Scientist: The target is an archaeal peptidase S26 domain-containing protein: MEKLHVTIRGTSMLPSLKDGQDIICTVYCGQEISVGQVVIFTHPFDNNITAAKRVKIVNDDKLFVEGDNPDPLSSDDSHNFGYIEISSVIAVAD

The starting binder is this nanobody: EVQLVESGGGLVQPGGSLRLSCAASGGTLSNSLVGWFRQAPGKEREFVAAIRVINGITAYADSVKGRFTISADNSKNTAYLQMNSLKPEDTAVYYCAKISARGNHDWGQGTLVTVSS

A model of the two together, with the target as the first chain:
């Protein structure tokens, strides 16, 4: 499977992933997604935004995703925009 | 649950072309991630291509980039795989799938492609 080099921006994944940190992801092509993985996806309300969040709930065609930062104002995630479609997922990391 | 039916497989010489179709019923593909996968005899099933039907964004396995094109026609609830410059190593049963994040995809029955001189 193809790999992507992704640079994390912002603080929503602190303390796990820092602003400016590089991670290696696997392009999403239908492999099983597990709770606890990080997904790279296009924002459901703005196709120009690519985000990274942690998977908390997995359904067949939708994911509930959440930032790791405990500050509730730090993360625009599924608490704000709801479940994301798996068709918006670009890549996955452990 | 969506039902998928593939068609368009057959015997073709190296360098030839085929177009596979994947017609869906019992549900829509319009918000789906749809993939083509293939399985050669004695090998594991491998990813070929995927399309995010709503926006047309595609992904390809390295082995088929530049030769294969995945597309979708929402009005016909159908996905396609255009296969050009076919090689003997492309010989496989090709499966269409509506991808599930849980791994339990909705699969078609498959269509055989044989590339042989």
């Amino acid at each position: 499977m193809e790999k992507l080099h992704v640079t994390i921006r912002g603080t929503s994944m602190l303390p796990s992933l820092k602003d400016g940190q590089d991670i290696i992801c696997t392009v999403y092509c239908g492999q099983e997604i597990s709770v606890g993985q990080v997904v790279i996806f296009t924002h459901p309300f703005d196709n120009n935004i690519t985000a990274a969040k942690r998977v908390k709930i997995v359904n067949d065609d939708k994911l509930f995703v959440e930032g790791d930062n405990p500050d509730p104002l730090s993360s625009d995630d599924s608490h704000n925009f709801g479940y994301i479609e798996i068709s918006s997922v670009i890549a996955v990391a452990d | 649950e969506v039902q998928l039916v593939e068609s368009g497989g057959g015997l073709v010489q190296p360098g030839g072309s085929l177009r596979l179709s994947c017609a869906a019923s019992g549900g829509t593909l319009s918000n789906s991630l749809v993939g083509w996968f293939r399985q050669a005899p004695g090998k594991e099933r491998e990813f070929v291509a995927a399309i995010r039907v709503i926006n047309g964004i595609t992904a390809y396995a390295d082995s088929v980039k530049g030769r294969f094109t995945i597309s979708a026609d929402n009005s016909k609830n159908t996905a396609y795989l255009q296969m050009n410059s076919l090689k003997p190593e492309d010989t496989a049963v090709y499966y269409c799938a509506k991808i599930s994040a849980r791994g339990n995809h909705d699969w078609g029955q498959g269509t055989l492609v044989t590339v042989s001189s």

Colleague: Every structure and outcome here is computed, with no assay behind it.

Scientist: Numbering sequentially along each chain, the first step swaps L33I in CDR1 and A59L in CDR2. Binder L33 rests on target Y28 and S87, while A59 grazes target V27 and C29. Is predicted binding tighter or looser?

Colleague: Tighter, so this becomes the current lead. Binder I33 adds target I86, L59 settles against target V27 and C29, and binder K98 gains a salt bridge to target D61. Fuller hydrophobic packing probably helps, though either swap could be responsible.

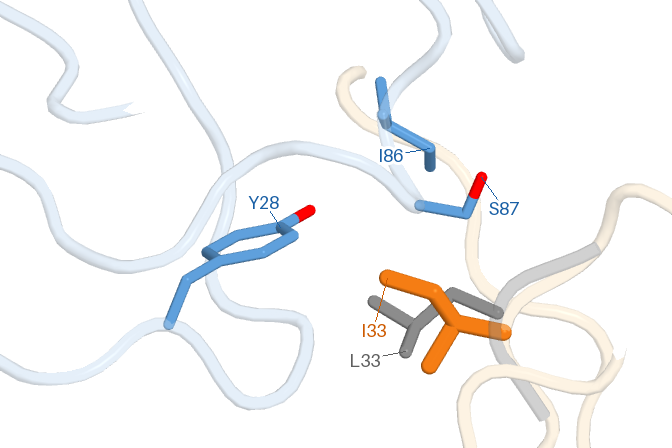
L33I beside target Y28, I86 and S87, with the old side chain gray, the new one orange and target residues blue. In every panel, a dashed line is a polar contact in that particular model; the text goes by what most predictions agree on, which may be fewer bonds.

Scientist: Next come A101T and R102K in CDR3. A101 makes backbone hydrogen bonds with target I33 and D60 and lies against target I33 and I86. R102 hydrogen-bonds to target N59 and the V58 backbone, and salt-bridges D60. Would you agree with a claim of better binding?

Colleague: No, it is predicted to be far worse, and the lead stays. There is no reliable pose to inspect. Threonine may crowd alanine's space, while lysine keeps the charge but lacks arginine's broad hydrogen-bonding group.

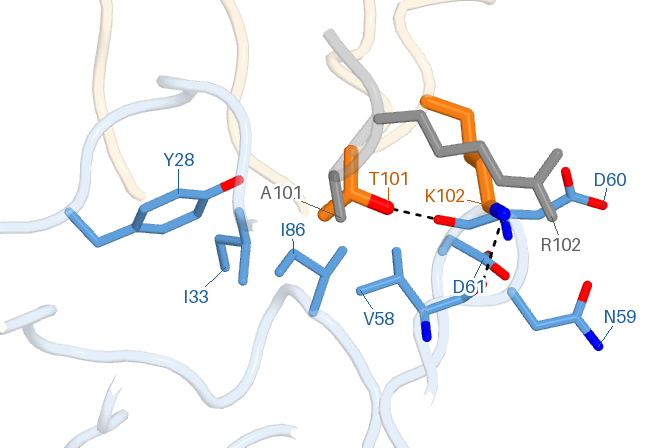
A101T and R102K near target I33, V58, N59, D60 and I86.

Scientist: Take A101Y alone, replacing that alanine against target I33 and I86. Better, worse or a tie?

Colleague: Much worse in the prediction, with no trustworthy placement. Where the two backbones come close enough to bond, there is probably no room for an aromatic ring.

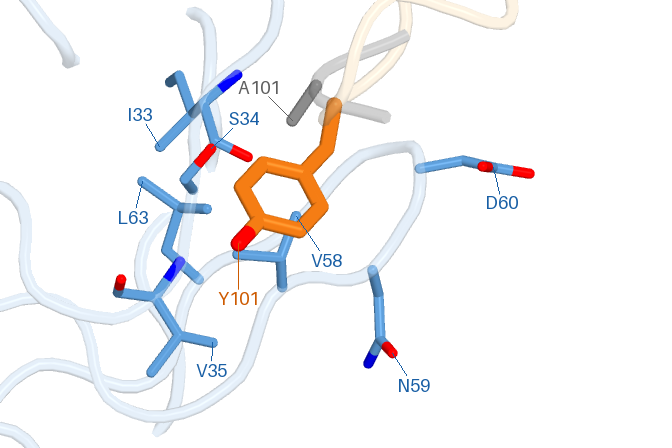
A101Y overlaid on the lead's pose, near target I33, V58 and D60.

Scientist: Now A101Y comes with R102N and, in CDR2, R52H. Besides the CDR3 contacts we know, this involves R52's hydrogen bonds to the target backbone at Y28, S87 and V89. Your verdict?

Colleague: Far looser predicted binding, and no dependable pose. Both arginine replacements shorten the reach and largely remove the charge, but A101Y fails by itself, so we cannot judge them separately.

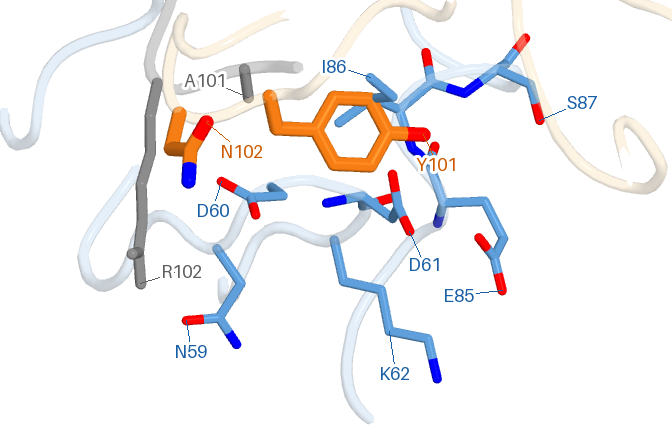
A101Y and R102N overlaid on the lead's pose, near target N59, D60 and I86.

Scientist: What happens with A101G, removing the methyl group that meets target I33 and I86?

Colleague: Binding is expected to deteriorate sharply, and the pose becomes uncertain. Glycine can still form backbone bonds, but it gives up packing and makes the loop more flexible. Alanine seems small enough to fit yet substantial enough to hold the loop in place.

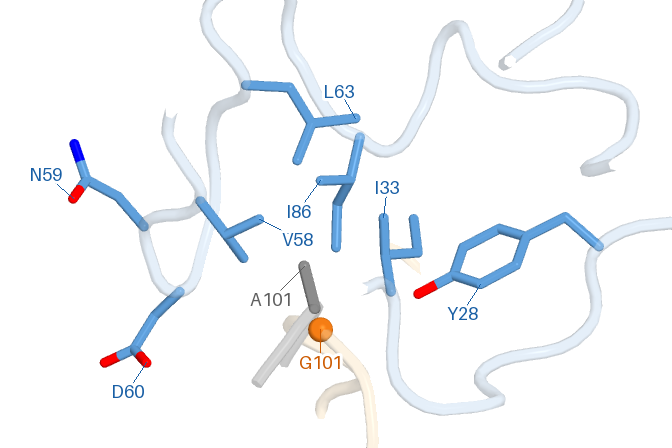
A101G overlaid on the lead's pose, near target I33, D60 and I86.

Scientist: R102S replaces the arginine that engages target V58, N59 and D60. Tighter or looser than the current lead?

Colleague: Far looser, as modelled, with no convincing pose. This single swap shows that R102 matters in its own right, probably because short, neutral serine cannot replace its salt bridge to target D60.

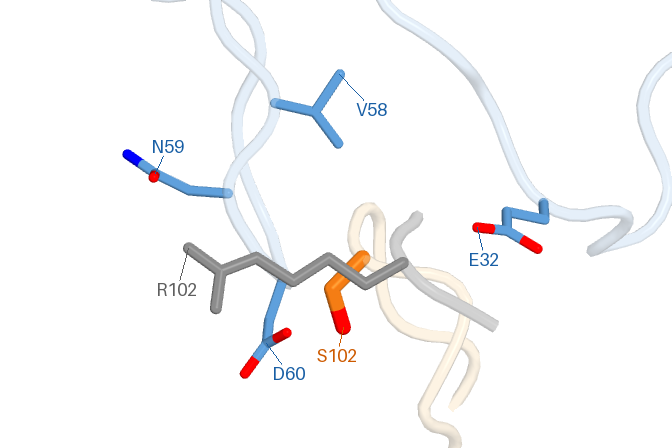
R102S overlaid on the lead's pose, near target V58, N59 and D60.

Scientist: Consider I99V with N104K in CDR3. I99 sits against target G30, and N104 just brushes target D60. Suppose I claim this binds better?

Colleague: I disagree; it is predicted to bind worse, so neither swap stays. V99 keeps target G30 and adds I86, but K104 finds no stable partner, and binder K98 loses its bridge to target D61. Extra positive charge near an acidic loop apparently isn't enough, though the valine may share the blame.

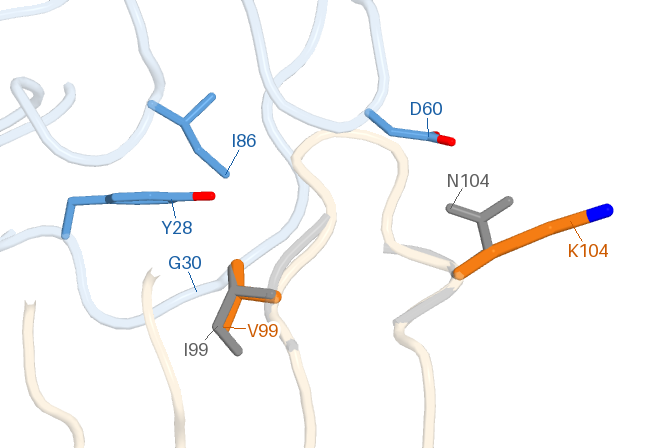
I99V and N104K with target Y28, G30, D60 and I86.

Scientist: How would you tag R52S, L59A and N104S together? R52 bonds to the backbone of target Y28, S87 and V89, L59 covers target V27 and C29, and N104 skims target D60.

Colleague: Better, by prediction, and all three enter the current lead. S52 keeps the backbone bond to target S87, the restored A59 touches target C29, and S104 hydrogen-bonds to target D60. Binder N31 picks up target E85 and S87, and binder I33 adds target C29. Meanwhile, binder F47 leaves target C29 and H105 loses its bond to target G30. Smaller side chains may let the binder settle differently, but no swap earns the credit alone.

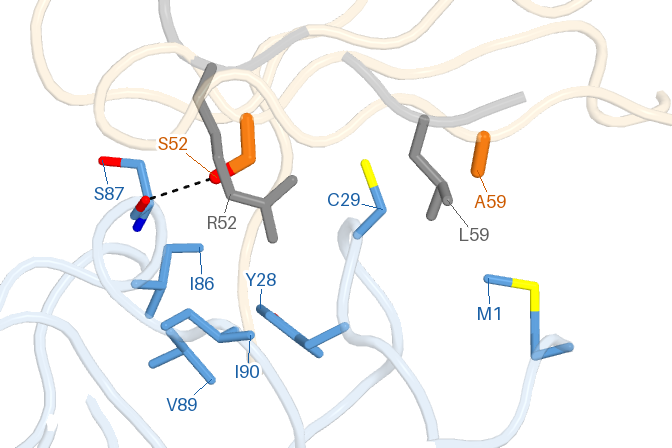
R52S and L59A among target M1, Y28, C29, S87 and V89.

Scientist: Next are R102Q and G103I. R102 now lies along target V58 and N59 and pairs with D60, while G103 hardly reaches target E32. Tighter, looser or the same?

Colleague: Much looser in the computation, without a credible pose, so the lead stands. Glutamine cannot form a salt bridge, and isoleucine may prevent a backbone turn that glycine allows.

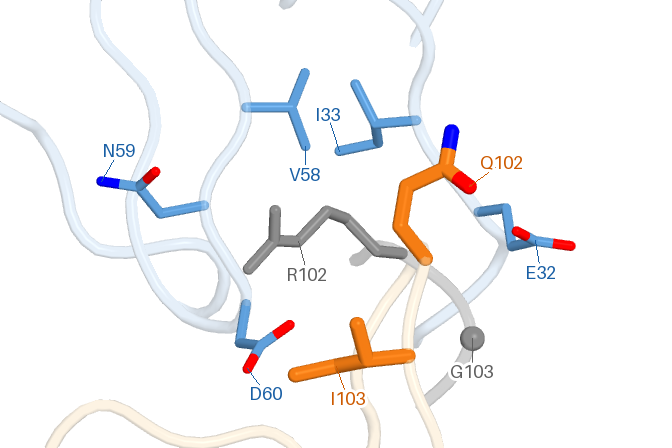
R102Q and G103I overlaid on the lead's pose, near target E32, N59 and D60.

Scientist: What do I57L and A101K do? I57 in CDR2 nestles against target V27, C29 and I90, and A101 still meets target I33, D60 and I86.

Colleague: Predicted binding falls steeply, and the placement is unresolved. Lysine probably fits alanine's small space poorly, despite the nearby aspartate. Given that position's sensitivity, we learn little about leucine at 57.

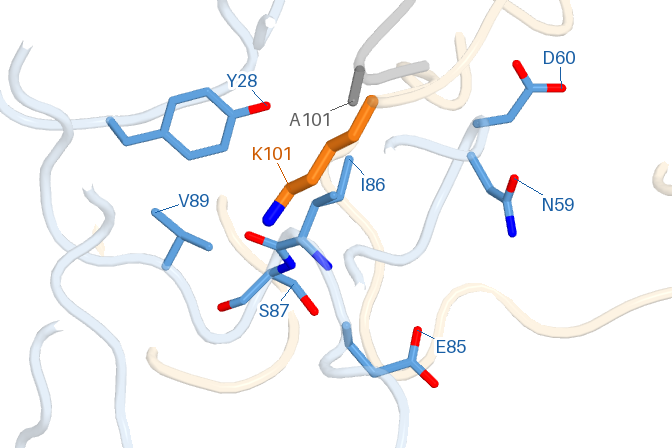
A101K overlaid on the lead's pose, near target D60, E85 and I86.

Scientist: This step combines S32A, I33V and S52R. S32 grazes target S87, binder I33 spans target Y28, C29, G30, I86 and S87, and S52 bonds to the S87 backbone. Is it a tighter or looser binder?

Colleague: Far looser, the prediction says, and it is dropped. A32 remains marginal, and V33 keeps only target I86 and S87. R52 bonds to the backbone of target Y28, V89 and I90, but binder N31 and I54 lose their packing around target E85. That thinner packing may outweigh the added hydrogen bonds.

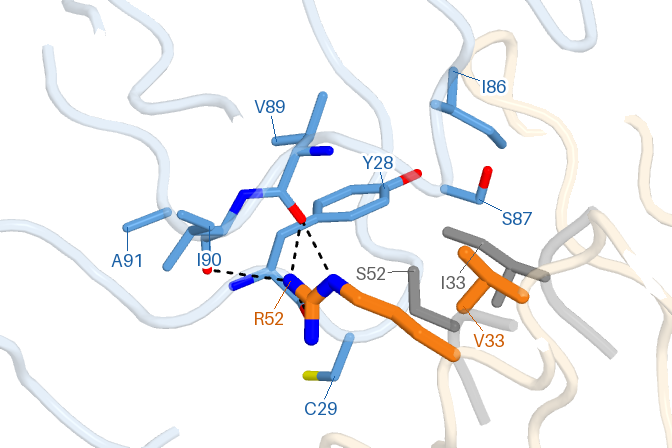
I33V and S52R with target Y28, I86, S87, V89 and I90.

Scientist: I54P changes a CDR2 residue that leans on target E85 and S87. Agree or disagree that it binds better?

Colleague: Agree, it is predicted to, and it becomes the current lead. P54 keeps only target S87, binder N31 leaves target E85, and binder N55 loses its bond to the backbone of target V89. The contacts don't explain the gain. Proline may restrain the loop in a suitable shape.

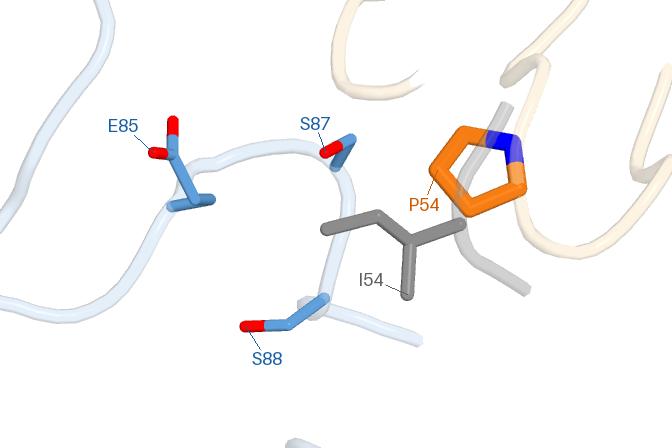
I54P beside target E85, S87 and S88.

Scientist: Now S32T and S104A. S32 lightly touches target S87, and S104 hydrogen-bonds to target D60. Better, worse or tied?

Colleague: Far worse as computed, so both serines stay. T32 remains peripheral, while A104 has no lasting contact. Binder S100 also loses its bond to target D60, and A101 and R102 slip off target I86 and N59 respectively, though R102 gains a bond to the V58 backbone. Losing the hydroxyl at 104 may unsettle CDR3, but an effect of S32T cannot be excluded.

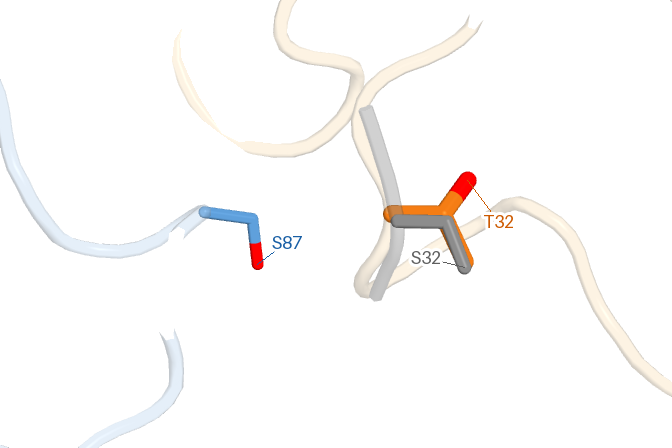
S32T beside target S87.

Scientist: Give me a verdict on I33V, N55S and S100G. Binder I33 covers the target patch around Y28 and I86, N55 bonds to the backbone of target S87, and S100 touches and hydrogen-bonds to target D60.

Colleague: Much looser predicted binding, with no clear pose, so none is kept. Each swap trims a contacting side chain. Reduced packing, lost hydrogen bonds or a floppier CDR3 could all contribute.

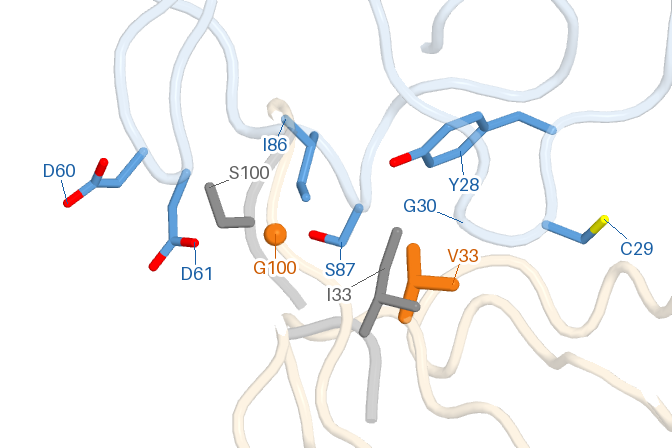
I33V and S100G with target Y28, C29, D60 and I86.

Scientist: What happens with S52I, P54Y and G103T? S52 bonds to target S87, P54 rests on it, and G103 skims target E32.

Colleague: Binding is expected to weaken greatly, and no reliable arrangement emerges. Isoleucine lacks serine's hydroxyl, tyrosine replaces proline's restraint with bulk, and threonine limits the backbone's freedom. Any of these might be the cause.

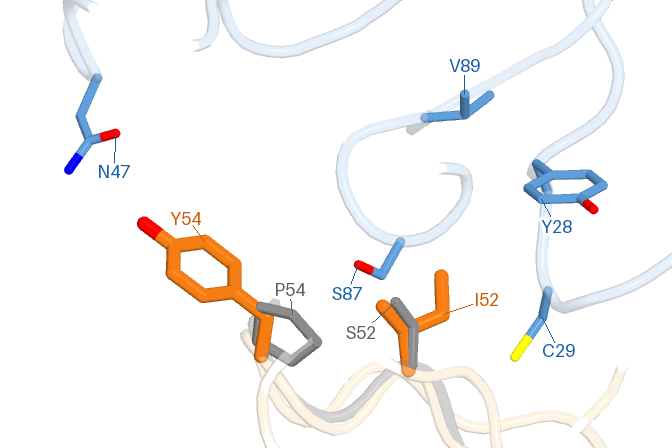
S52I and P54Y overlaid on the lead's pose, near target Y28, S87 and V89.

Scientist: S52G alone removes the side chain that bonds to the backbone of target S87. Tighter or looser than the current lead?

Colleague: Looser in the prediction, so serine stays. G52 makes no steady contact. Binder F47 and A50 now meet target C29, but binder I57 leaves it, binder I33 leaves target G30, and K98 loses its bridge to target D61. The serine's bond may help position the wider interface.

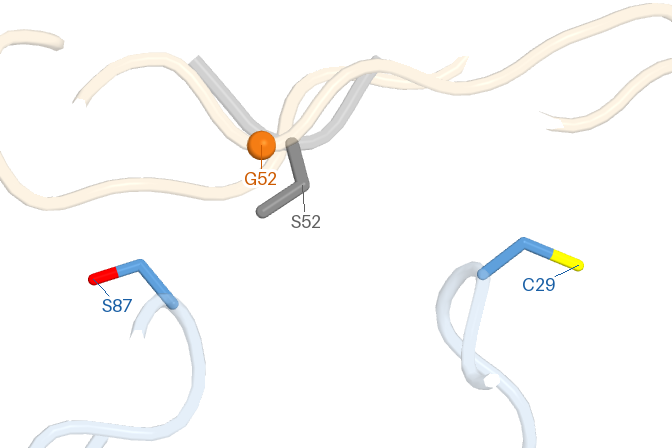
S52G with target C29 and S87.

Scientist: Then S32Q with R102Y. S32 brushes target S87, while R102 lies against target V58 and N59 and salt-bridges D60. Would a claim of better binding hold?

Colleague: No, predicted binding is far worse, and the pose is too uncertain to read. Tyrosine offers bulk without positive charge, a plausible problem beside target D60, although glutamine's part is unknown.

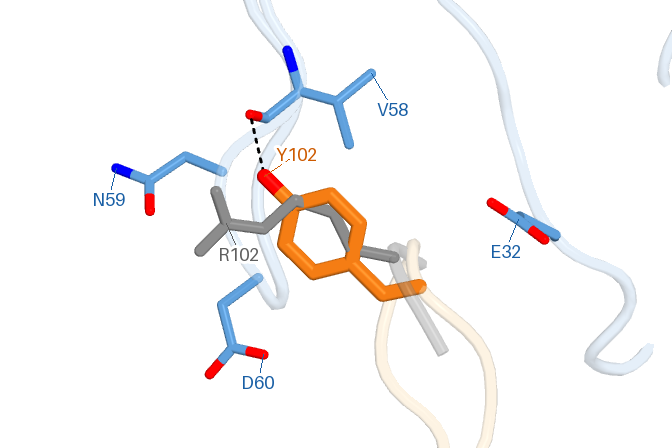
R102Y near target E32, V58, N59 and D60.

Scientist: Which design is best overall?

Colleague: The one carrying L33I, R52S, I54P and N104S, with position 59 back at alanine. It is predicted to bind far better than the start, and its interface is confidently modelled.

Its sequence is: EVQLVESGGGLVQPGGSLRLSCAASGGTLSNSIVGWFRQAPGKEREFVAAISVPNGITAYADSVKGRFTISADNSKNTAYLQMNSLKPEDTAVYYCAKISARGSHDWGQGTLVTVSS

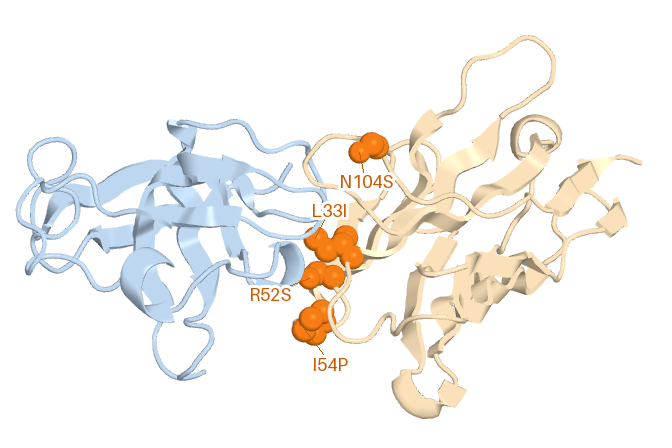
The whole final complex, with the target pale blue, the binder pale orange and side chains that differ from the start as orange spheres.

Scientist: So what does this target want from a binder?

Colleague: The predictions favor a CDR3 fitted closely to the target's acidic loop. Binder R102 and K98 supply positive charge for target D60 and D61, while S100 and S104 offer hydroxyls to D60. Position 101 favors alanine, bonding backbone to backbone and fitting against target I33 and I86.

On the neighboring surface, they favor isoleucine at binder 33 against target Y28, C29 and I86, with binder I57 covering target V27, C29 and I90. Around target S87, they favor a small hydrogen-bonding serine at binder 52 and proline at 54, supported by bonds from binder N31 and N55.

They argue against enlarging or shrinking A101, replacing R102, or reducing S52 to glycine. Valine at binder 33, branched residues at 103 and loss of the hydroxyls at 100 or 104 also look risky, though that evidence comes only from combined swaps.